# Nanobody design against a metal-sensing transcriptional repressor

The target is a metal-sensing transcriptional repressor from the Terrabacteria group.

Target sequence: MNSKTVDNKIIAKKVILSTLKMENSLINVLKAQMRLIKKMMDKDDDYNEIKKTNASIRQILHAIHIIDDRIQKCLDILI

Starting nanobody, numbered sequentially rather than by an antibody scheme: QVQLQESGGGLVQPGGSLRLSCAASGLTASFYLWSWYRQAPGKERELVATTTSGRDFTQYADSVKGRFTISRDNAKNTVSLQMNSLKPEDTAVYYCNLFYERDDEDYDYWGQGTQVTVSS

Predicted starting complex, target first:
């Protein structure tokens, strides 16, 4: 294994870790949005605001799915 | 300064099981990568299993899939490797590894290794 190959594995590990930090931030935003939509529904808030919050939740879930797939692919590279 | 201590190695018959453990002291990072590596005599060290902190993203070398299971206990800062259906070719020194980044520096810690011998 040459130094260039070792550098690539170190880079992959760093990409995994930076991507995990990003995912954690998105999960925290998702949790906050889920708490908000529950509160809105309990108070019978405006349906338009509930729809906007639900659309935001769907966008965040889609982003998390893409990031999960990226993390797994990076792990496959290490092995 | 992180220190890693492996335990659980030993001599076992083919088809047997062992559970390796690795404890970290001094770990303060929230995002890190646990790995188990092994090195047989005269061979290169190879990655056996890896898992992330936080959410459970794991991967295994093809030679151990279905037989080995990596797991972690974040409260105790430990990682384990459950090794089932052991074969003579699993004989090696097993090393735990912890990797993380902090303040633009890479931290790559290794344990001293624990011997696993599978022999009839």
């Amino acid at each position: 294994m040459n130094s260039k190959t070792v550098d690539n594995k170190i880079i992959a590990k760093k990409v995994i870790l930076s991507t995990l930090k990003m995912e954690n931030s998105l999960i925290n935003v998702l949790k906050a949005q889920m708490r908000l939509i529950k509160k809105m529904m309990d108070k019978d808030d405006d349906y338009n605001e509930i729809k906007k919050t639900n659309a935001s939740i769907r966008q965040i879930l889609h982003a998390i799915h893409i990031i999960d797939d990226r993390i797994q692919k990076c792990l496959d590279i290490l092995i | 300064q992180v220190q890693l201590q492996e335990s659980g190695g030993g001599l076992v018959q083919p088809g047997g099981s062992l559970r390796l453990s690795c404890a970290a002291s001094g770990l303060t990072a929230s995002f890190y990568l646990w790995s188990w590596y092994r090195q047989a005599p005269g061979k290169e060290r190879e990655l056996v299993a890896t898992t992330t902190s936080g959410r459970d993203f794991t991967q295994y070398a093809d030679s151990v899939k279905g037989r080995f299971t990596i797991s972690r206990d974040n409260a105790k800062n430990t990682v384990s490797l459950q090794m089932n259906s052991l074969k003579p070719e699993d004989t090696a020194v097993y090393y735990c590894n912890l990797f993380y980044e902090r303040d633009d520096e890479d931290y790559d810690y290794w344990g001293q290794g624990t011997q696993v011998t599978v022999s009839s």

All structures and outcomes here are computed, and none is measured in an experiment.

## The CDR2 loop

The first mutant is T52N/T58A. In the starting binder, T52 rests on target L20 and T58 makes a backbone hydrogen bond to target Q72. The variant is predicted to bind far less strongly and is dropped. It cannot be placed reliably on the target, so no contacts explain the loss.

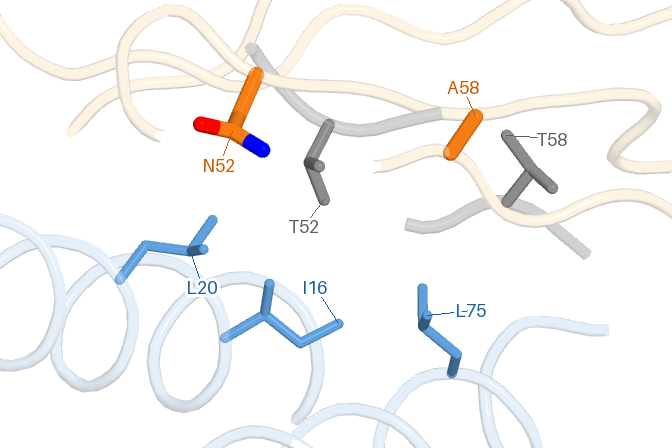
T52N/T58A near target I16, L20 and L75, with old side chains gray, new ones orange and target residues blue. Throughout, dashed lines are the polar contacts of just the one model drawn; the text goes by what most predictions agree on, which may be fewer bonds.

F57N/Q59Y replaces a ring lying against target L20, E23, D68 and I71, and a glutamine that hydrogen-bonds to target D76 and touches I79. Should it be adopted, the target is expected to be held more weakly. Binder Y59 meets target L75 and I79 without the hydrogen bond, and N57 keeps only target I71. A small polar residue may cover this partly hydrophobic patch poorly.

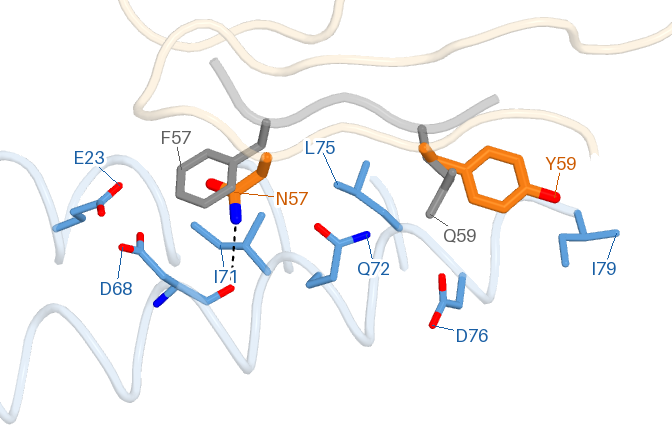
F57N/Q59Y with target E23, D68, I71, L75, D76 and I79.

D56G removes a side chain that has no steady contact with the target. In the model, it renders the binder stickier, and this becomes the best design so far. G56 makes no steady contact either, but binder T52 gains target L75 while F57 leaves target L20. Glycine's flexible backbone may let the loop settle differently.

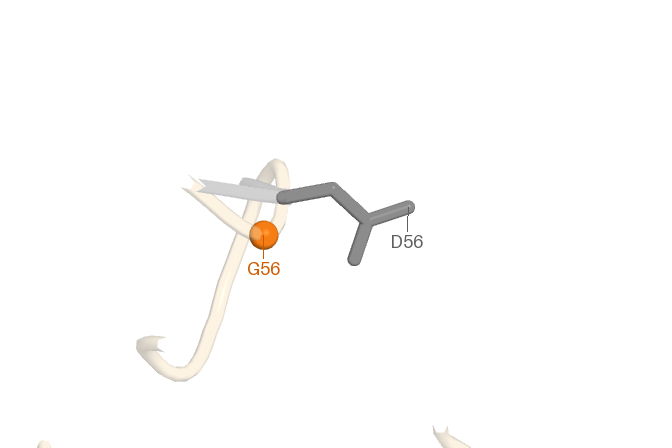
D56G, with no target residue close enough to be drawn.

## CDR1, CDR2 and CDR3 along the target helices

L33I/F57I alters binder L33, which touches target K13, and F57, now against target E23, D68 and I71. The modelled interaction keeps about the strength of the best design so far, so the pair is not kept. I33 reaches target K13, I16 and L17, and I57 covers target D68, I71, Q72 and L75. Losses elsewhere, including a hydrogen bond from binder Y37 to target K13, may offset the added packing.

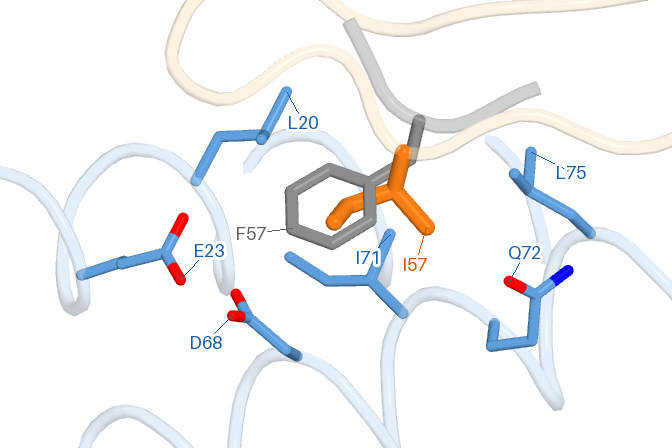
F57I with target D68, I71, Q72 and L75.

F57I/E101T replaces the same ring along with the glutamate that forms a salt bridge to target K14. This variant is expected to bind about as strongly. I57 sits as in the previous mutant, and T101 lies against target K14 and L17, perhaps trading a charge pair for packing of similar worth.

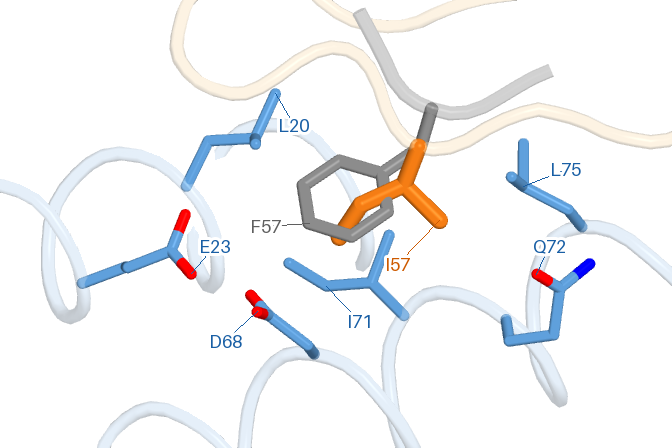
F57I among target L20, E23, I71 and L75.

E101T alone isolates the change at that salt bridge. Should it be adopted, the predicted hold on the target stays about equally tight. T101 still touches target K14. The bridge seems dispensable, possibly because binder D106 pairs with the same lysine.

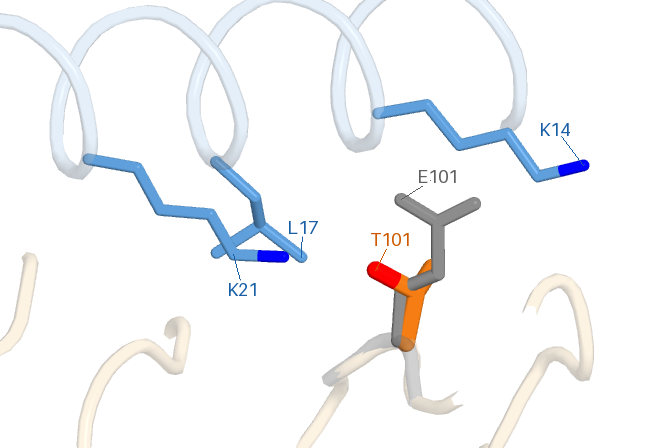
E101T with target K14, L17 and K21.

F31N/F99L removes two rings: F31 lies on target L20, K21 and N24, and F99 on target I10, K13, K14 and L17. As modelled, the pair leaves the binder about as sticky as before. N31 retains target L20 and K21, L99 retains target K13 and L17, and binder E101 picks up L17. Several other contacts disappear, so the contacts do not readily explain the tie.

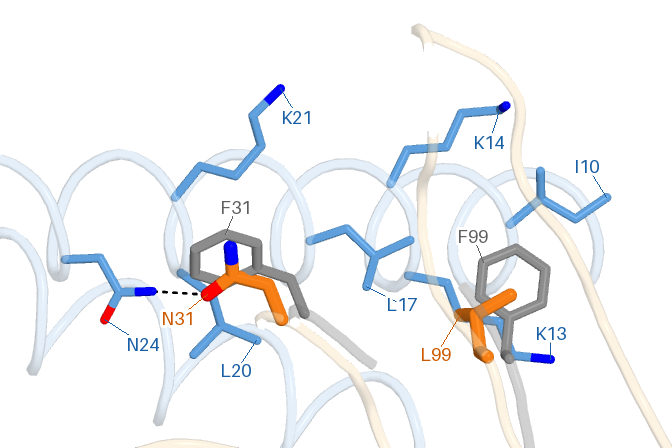
F31N/F99L with target K13, L17, L20, K21 and N24.

T58N/F99M/D106E changes that same F99, the T58 bonded to target Q72, and the D106 bridged to target K14. The computed interaction loses strength against the best design so far. N58 only grazes target Q72 and L75, M99 keeps target K13 and L17, and E106 touches target K14 without a salt bridge. Losing both polar links is a plausible cause, though no change is isolated.

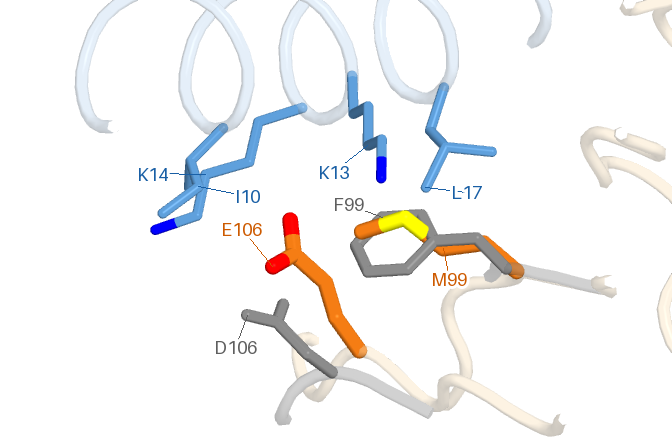
F99M/D106E with target I10, K13, K14 and L17.

Q59Y replaces a glutamine that touches target L75 and I79 and hydrogen-bonds to D76. The variant is predicted to bind about as strongly. The tyrosine lies across all three residues, which may compensate for the lost bond. This points to F57N as the likelier liability in F57N/Q59Y, although that mutant lacks D56G.

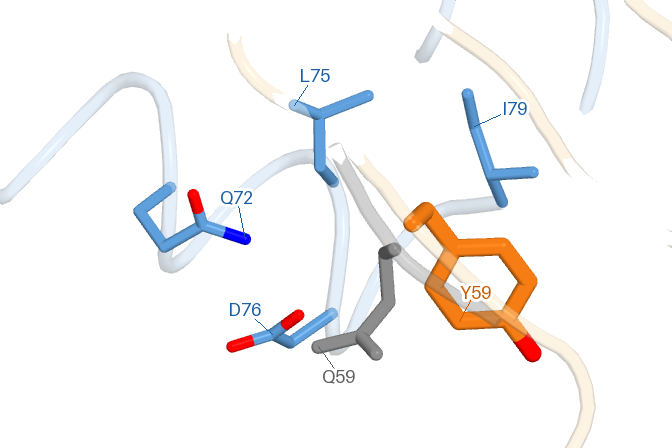
Q59Y with target Q72, L75, D76 and I79.

E101A cuts the glutamate paired with target K14 back to a methyl group. With this change, the target is expected to be held about equally tightly, and D56G remains the only change carried forward. A101 just brushes target L17 and K21, while binder L33 gains target I16 and F57 regains target L20. Again the charge appears unnecessary.

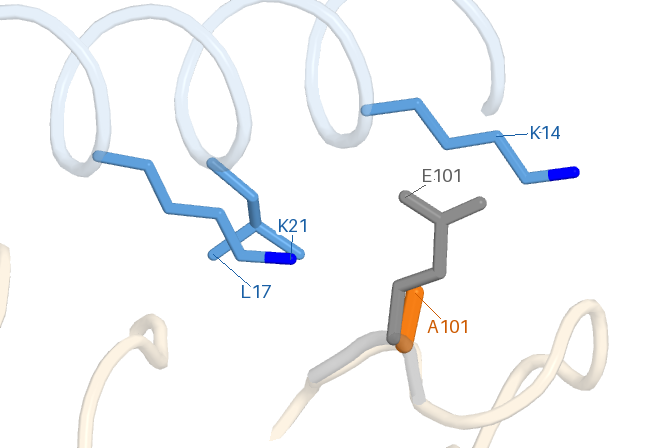
E101A with target K14, L17 and K21.

## The hydrophobic face around target L17, L20 and L75

L33F/G54V enlarges a leucine touching target K13 and a glycine with no steady contact. In the prediction, it renders the binder stickier, and both changes are kept. F33 spans target K13, I16, L17, L75 and L78, V54 grazes target L20, and binder R55 gains target L20 and I27. Fuller coverage of the hydrophobic face probably helps, but the credit cannot be divided.

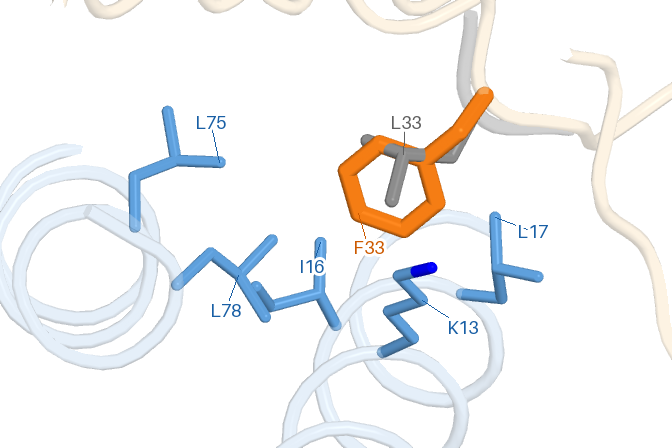
L33F with target K13, I16, L17, L75 and L78.

F57I/Y100F/E101T comes next. F57 now lies on target L20, D68 and I71, Y100 skims target L17, and E101 touches target K14. The modelled interaction loses a great deal of strength against the best design so far. I57 meets only target I71 and L75, while F100 and T101 keep their predecessors' contacts. Since F57I/E101T is neutral earlier, Y100F or the new background may matter, but the contacts do not explain so large a drop.

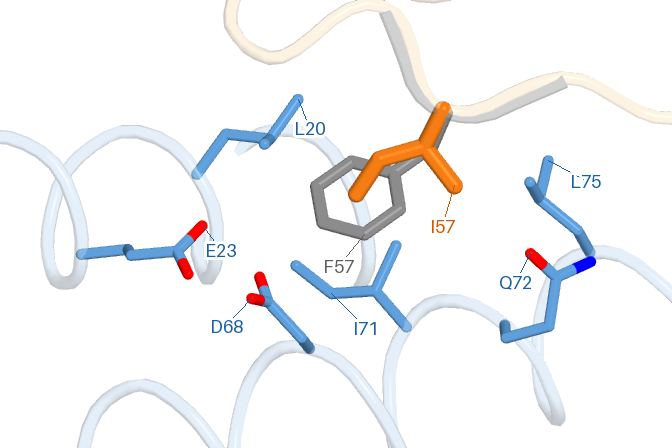
F57I beside target L20, D68, I71 and L75.

F31P/Y32F/N97K changes the ring on target L20, K21 and N24, plus two residues in faint contact with target L17 and K13, respectively. The variant is expected to bind far less strongly. No reliable bound arrangement emerges. Proline could distort CDR1, or the new lysine could repel target K13, but both are conjecture.

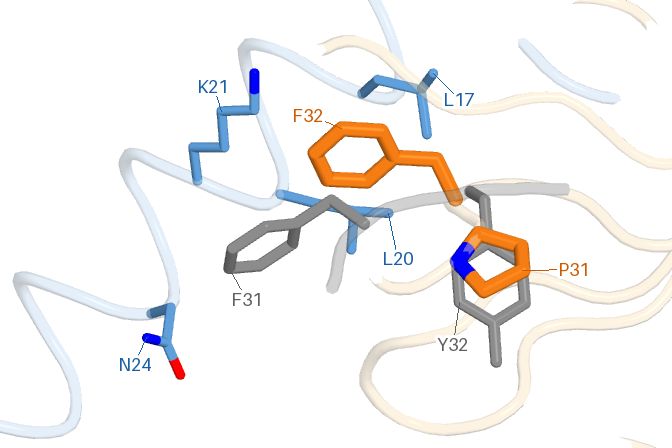
F31P/Y32F laid onto the earlier design's pose, with target L17, L20, K21 and N24.

F33I/F57I/Y100L makes three aromatic residues aliphatic: F33 reaches from target K13 across to L78, F57 lies on target L20, D68 and I71, and Y100 skims target L17. With these adopted, the target is predicted to be held more tightly, so all three are carried forward. I33 keeps target K13, I16 and L17, I57 covers target D68, I71, Q72 and L75, and L100 stays peripheral. Binder T52 regains target L75, and V54 gains target E23 and N24. Branched side chains may let CDR2 seat better, but the earlier tie for L33I/F57I suggests that any benefit depends on V54 or L100.

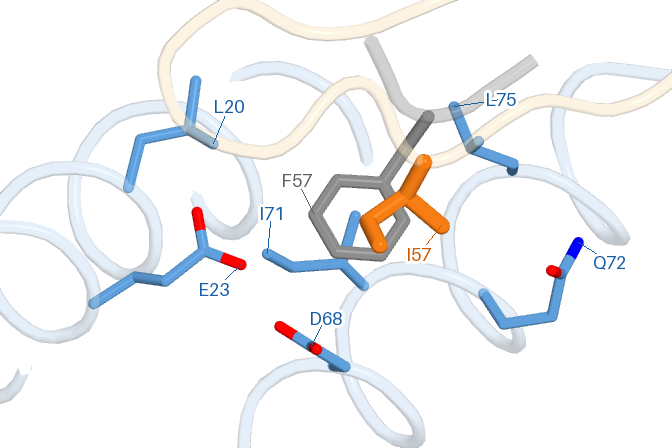
F57I against target D68, I71, Q72 and L75.

## Contacts with target K13, K21, N24 and Q72

T58A/F99Y changes the threonine bonded to target Q72 and the ring on target K13 and L17. The computed interaction roughly keeps the strength of the best design so far. Both positions retain their contacts, and the backbone bond apparently needs no threonine side chain. That makes T52N the likelier culprit in the first mutant, though the background differs.

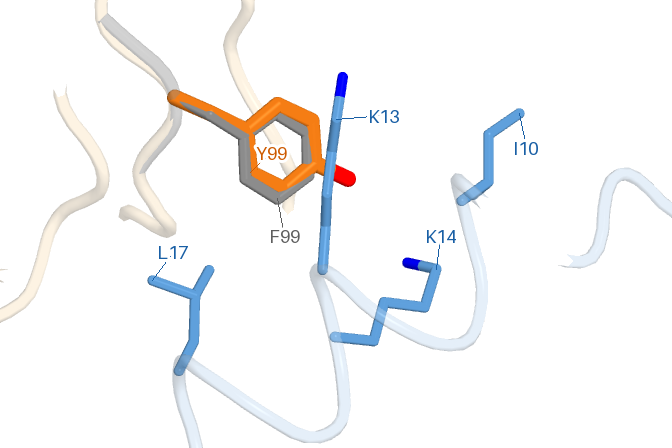
F99Y with target I10, K13, K14 and L17.

F99Y alone adds a hydroxyl to the ring on target K13 and L17. The variant is predicted to bind about as strongly and is not kept. Tyrosine touches the same residues, so its hydroxyl seems to add little.

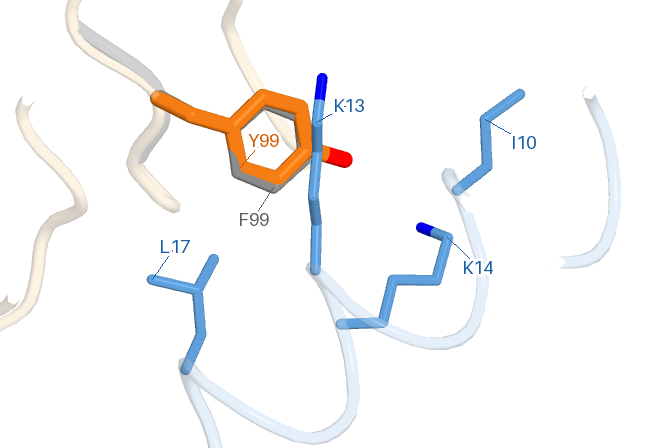
F99Y beside target K13 and L17.

F31M/T52F replaces the ring on target L20, K21 and N24 and the threonine on target L20 and L75. Should it be adopted, the modelled hold on the target becomes far weaker. M31 keeps the same partners and F52 adds target I16 and I71. New hydrogen bonds appear elsewhere, yet binder T50 loses target L75 and V54 loses target E23 and N24. The bulky ring may push its CDR2 neighbors away, although F31M could contribute.

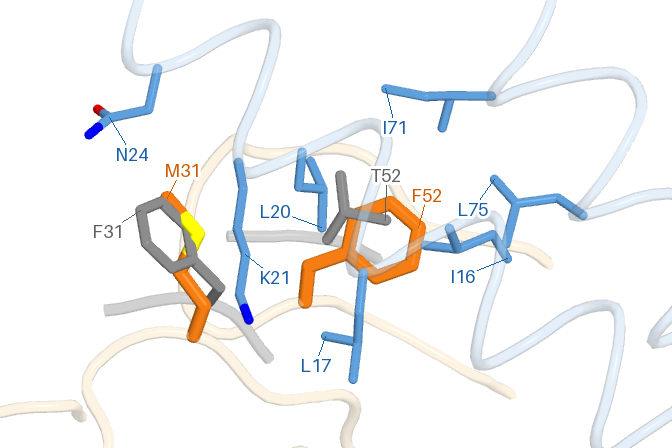
F31M/T52F with target I16, L20, K21, N24, I71 and L75.

F31Y puts a hydroxyl on the ring facing target L20, K21 and N24. In the model, it renders the binder no more or less sticky, and it is set aside. Y31 keeps that packing and hydrogen-bonds to target N24, a bond that may merely replace one with water.

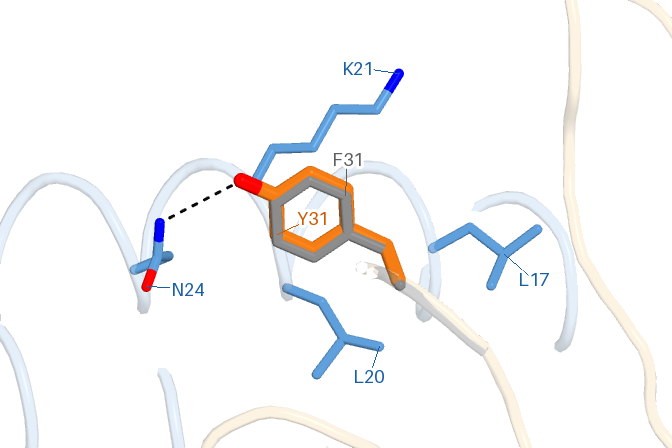
F31Y with target L17, L20, K21 and N24.

F31L/E101D changes the same ring and shortens the glutamate, now bridged to target K21. The predicted interaction loses strength against the best design so far. L31 keeps the ring's partners, and D101 keeps the bridge while adding target L17, but binder V54 loses target L20. These small shifts do not clearly explain the result.

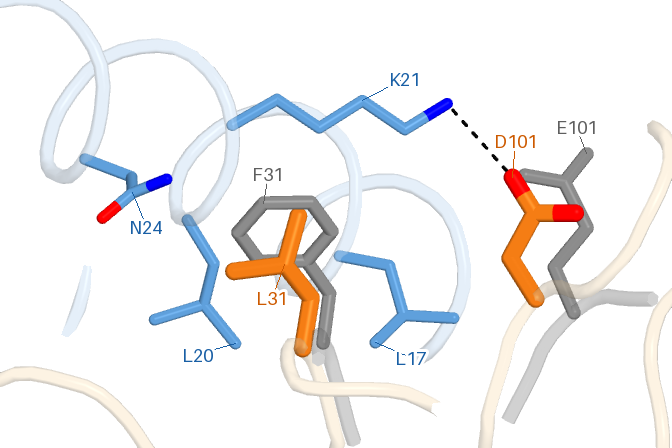
F31L/E101D with target L17, L20, K21 and N24.

## The whole interface

The best design overall carries L33I/G54V/D56G/F57I/Y100L. Its interface is modelled with confidence, and it is predicted to bind far more strongly than the start.

Final sequence: QVQLQESGGGLVQPGGSLRLSCAASGLTASFYIWSWYRQAPGKERELVATTTSVRGITQYADSVKGRFTISRDNAKNTVSLQMNSLKPEDTAVYYCNLFLERDDEDYDYWGQGTQVTVSS

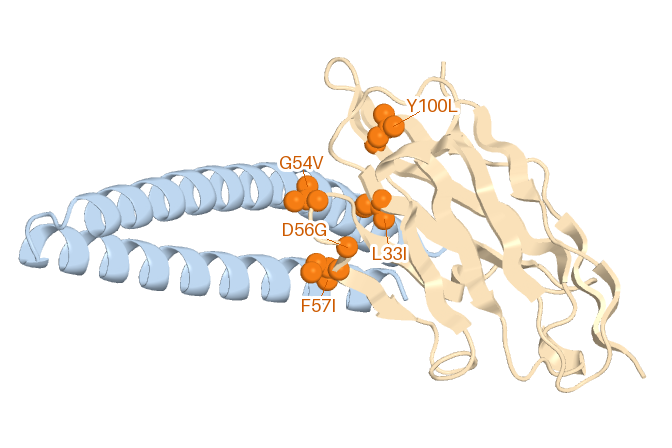
The final complex, with the target pale blue, the binder pale orange and side chains that differ from the start as orange spheres.

The predictions favor covering the target's hydrophobic helical face with medium-sized branched side chains: binder I33 on target I16 and L17, V54 on target L20, and I57 on target I71 and L75. Their gains come only in combinations. Glycine is favored at binder position 56, and compact threonine suits 52. Binder positions 31 and 99 take either phenylalanine or tyrosine, and framework L47 covers target L78 and I79.

Around this core, the favored design keeps salt bridges from binder R55 to target E23 and D68 and from D106 to target K14, plus the backbone bond from position 58 to target Q72. Binder position 59 accepts glutamine or tyrosine, and the charge at 101 appears optional where it is changed alone. The changes to avoid, each seen only in combination, are asparagine or a bulky ring at 52, asparagine at 57, proline at 31, lysine at 97, and those that break the polar links at 58 and 106.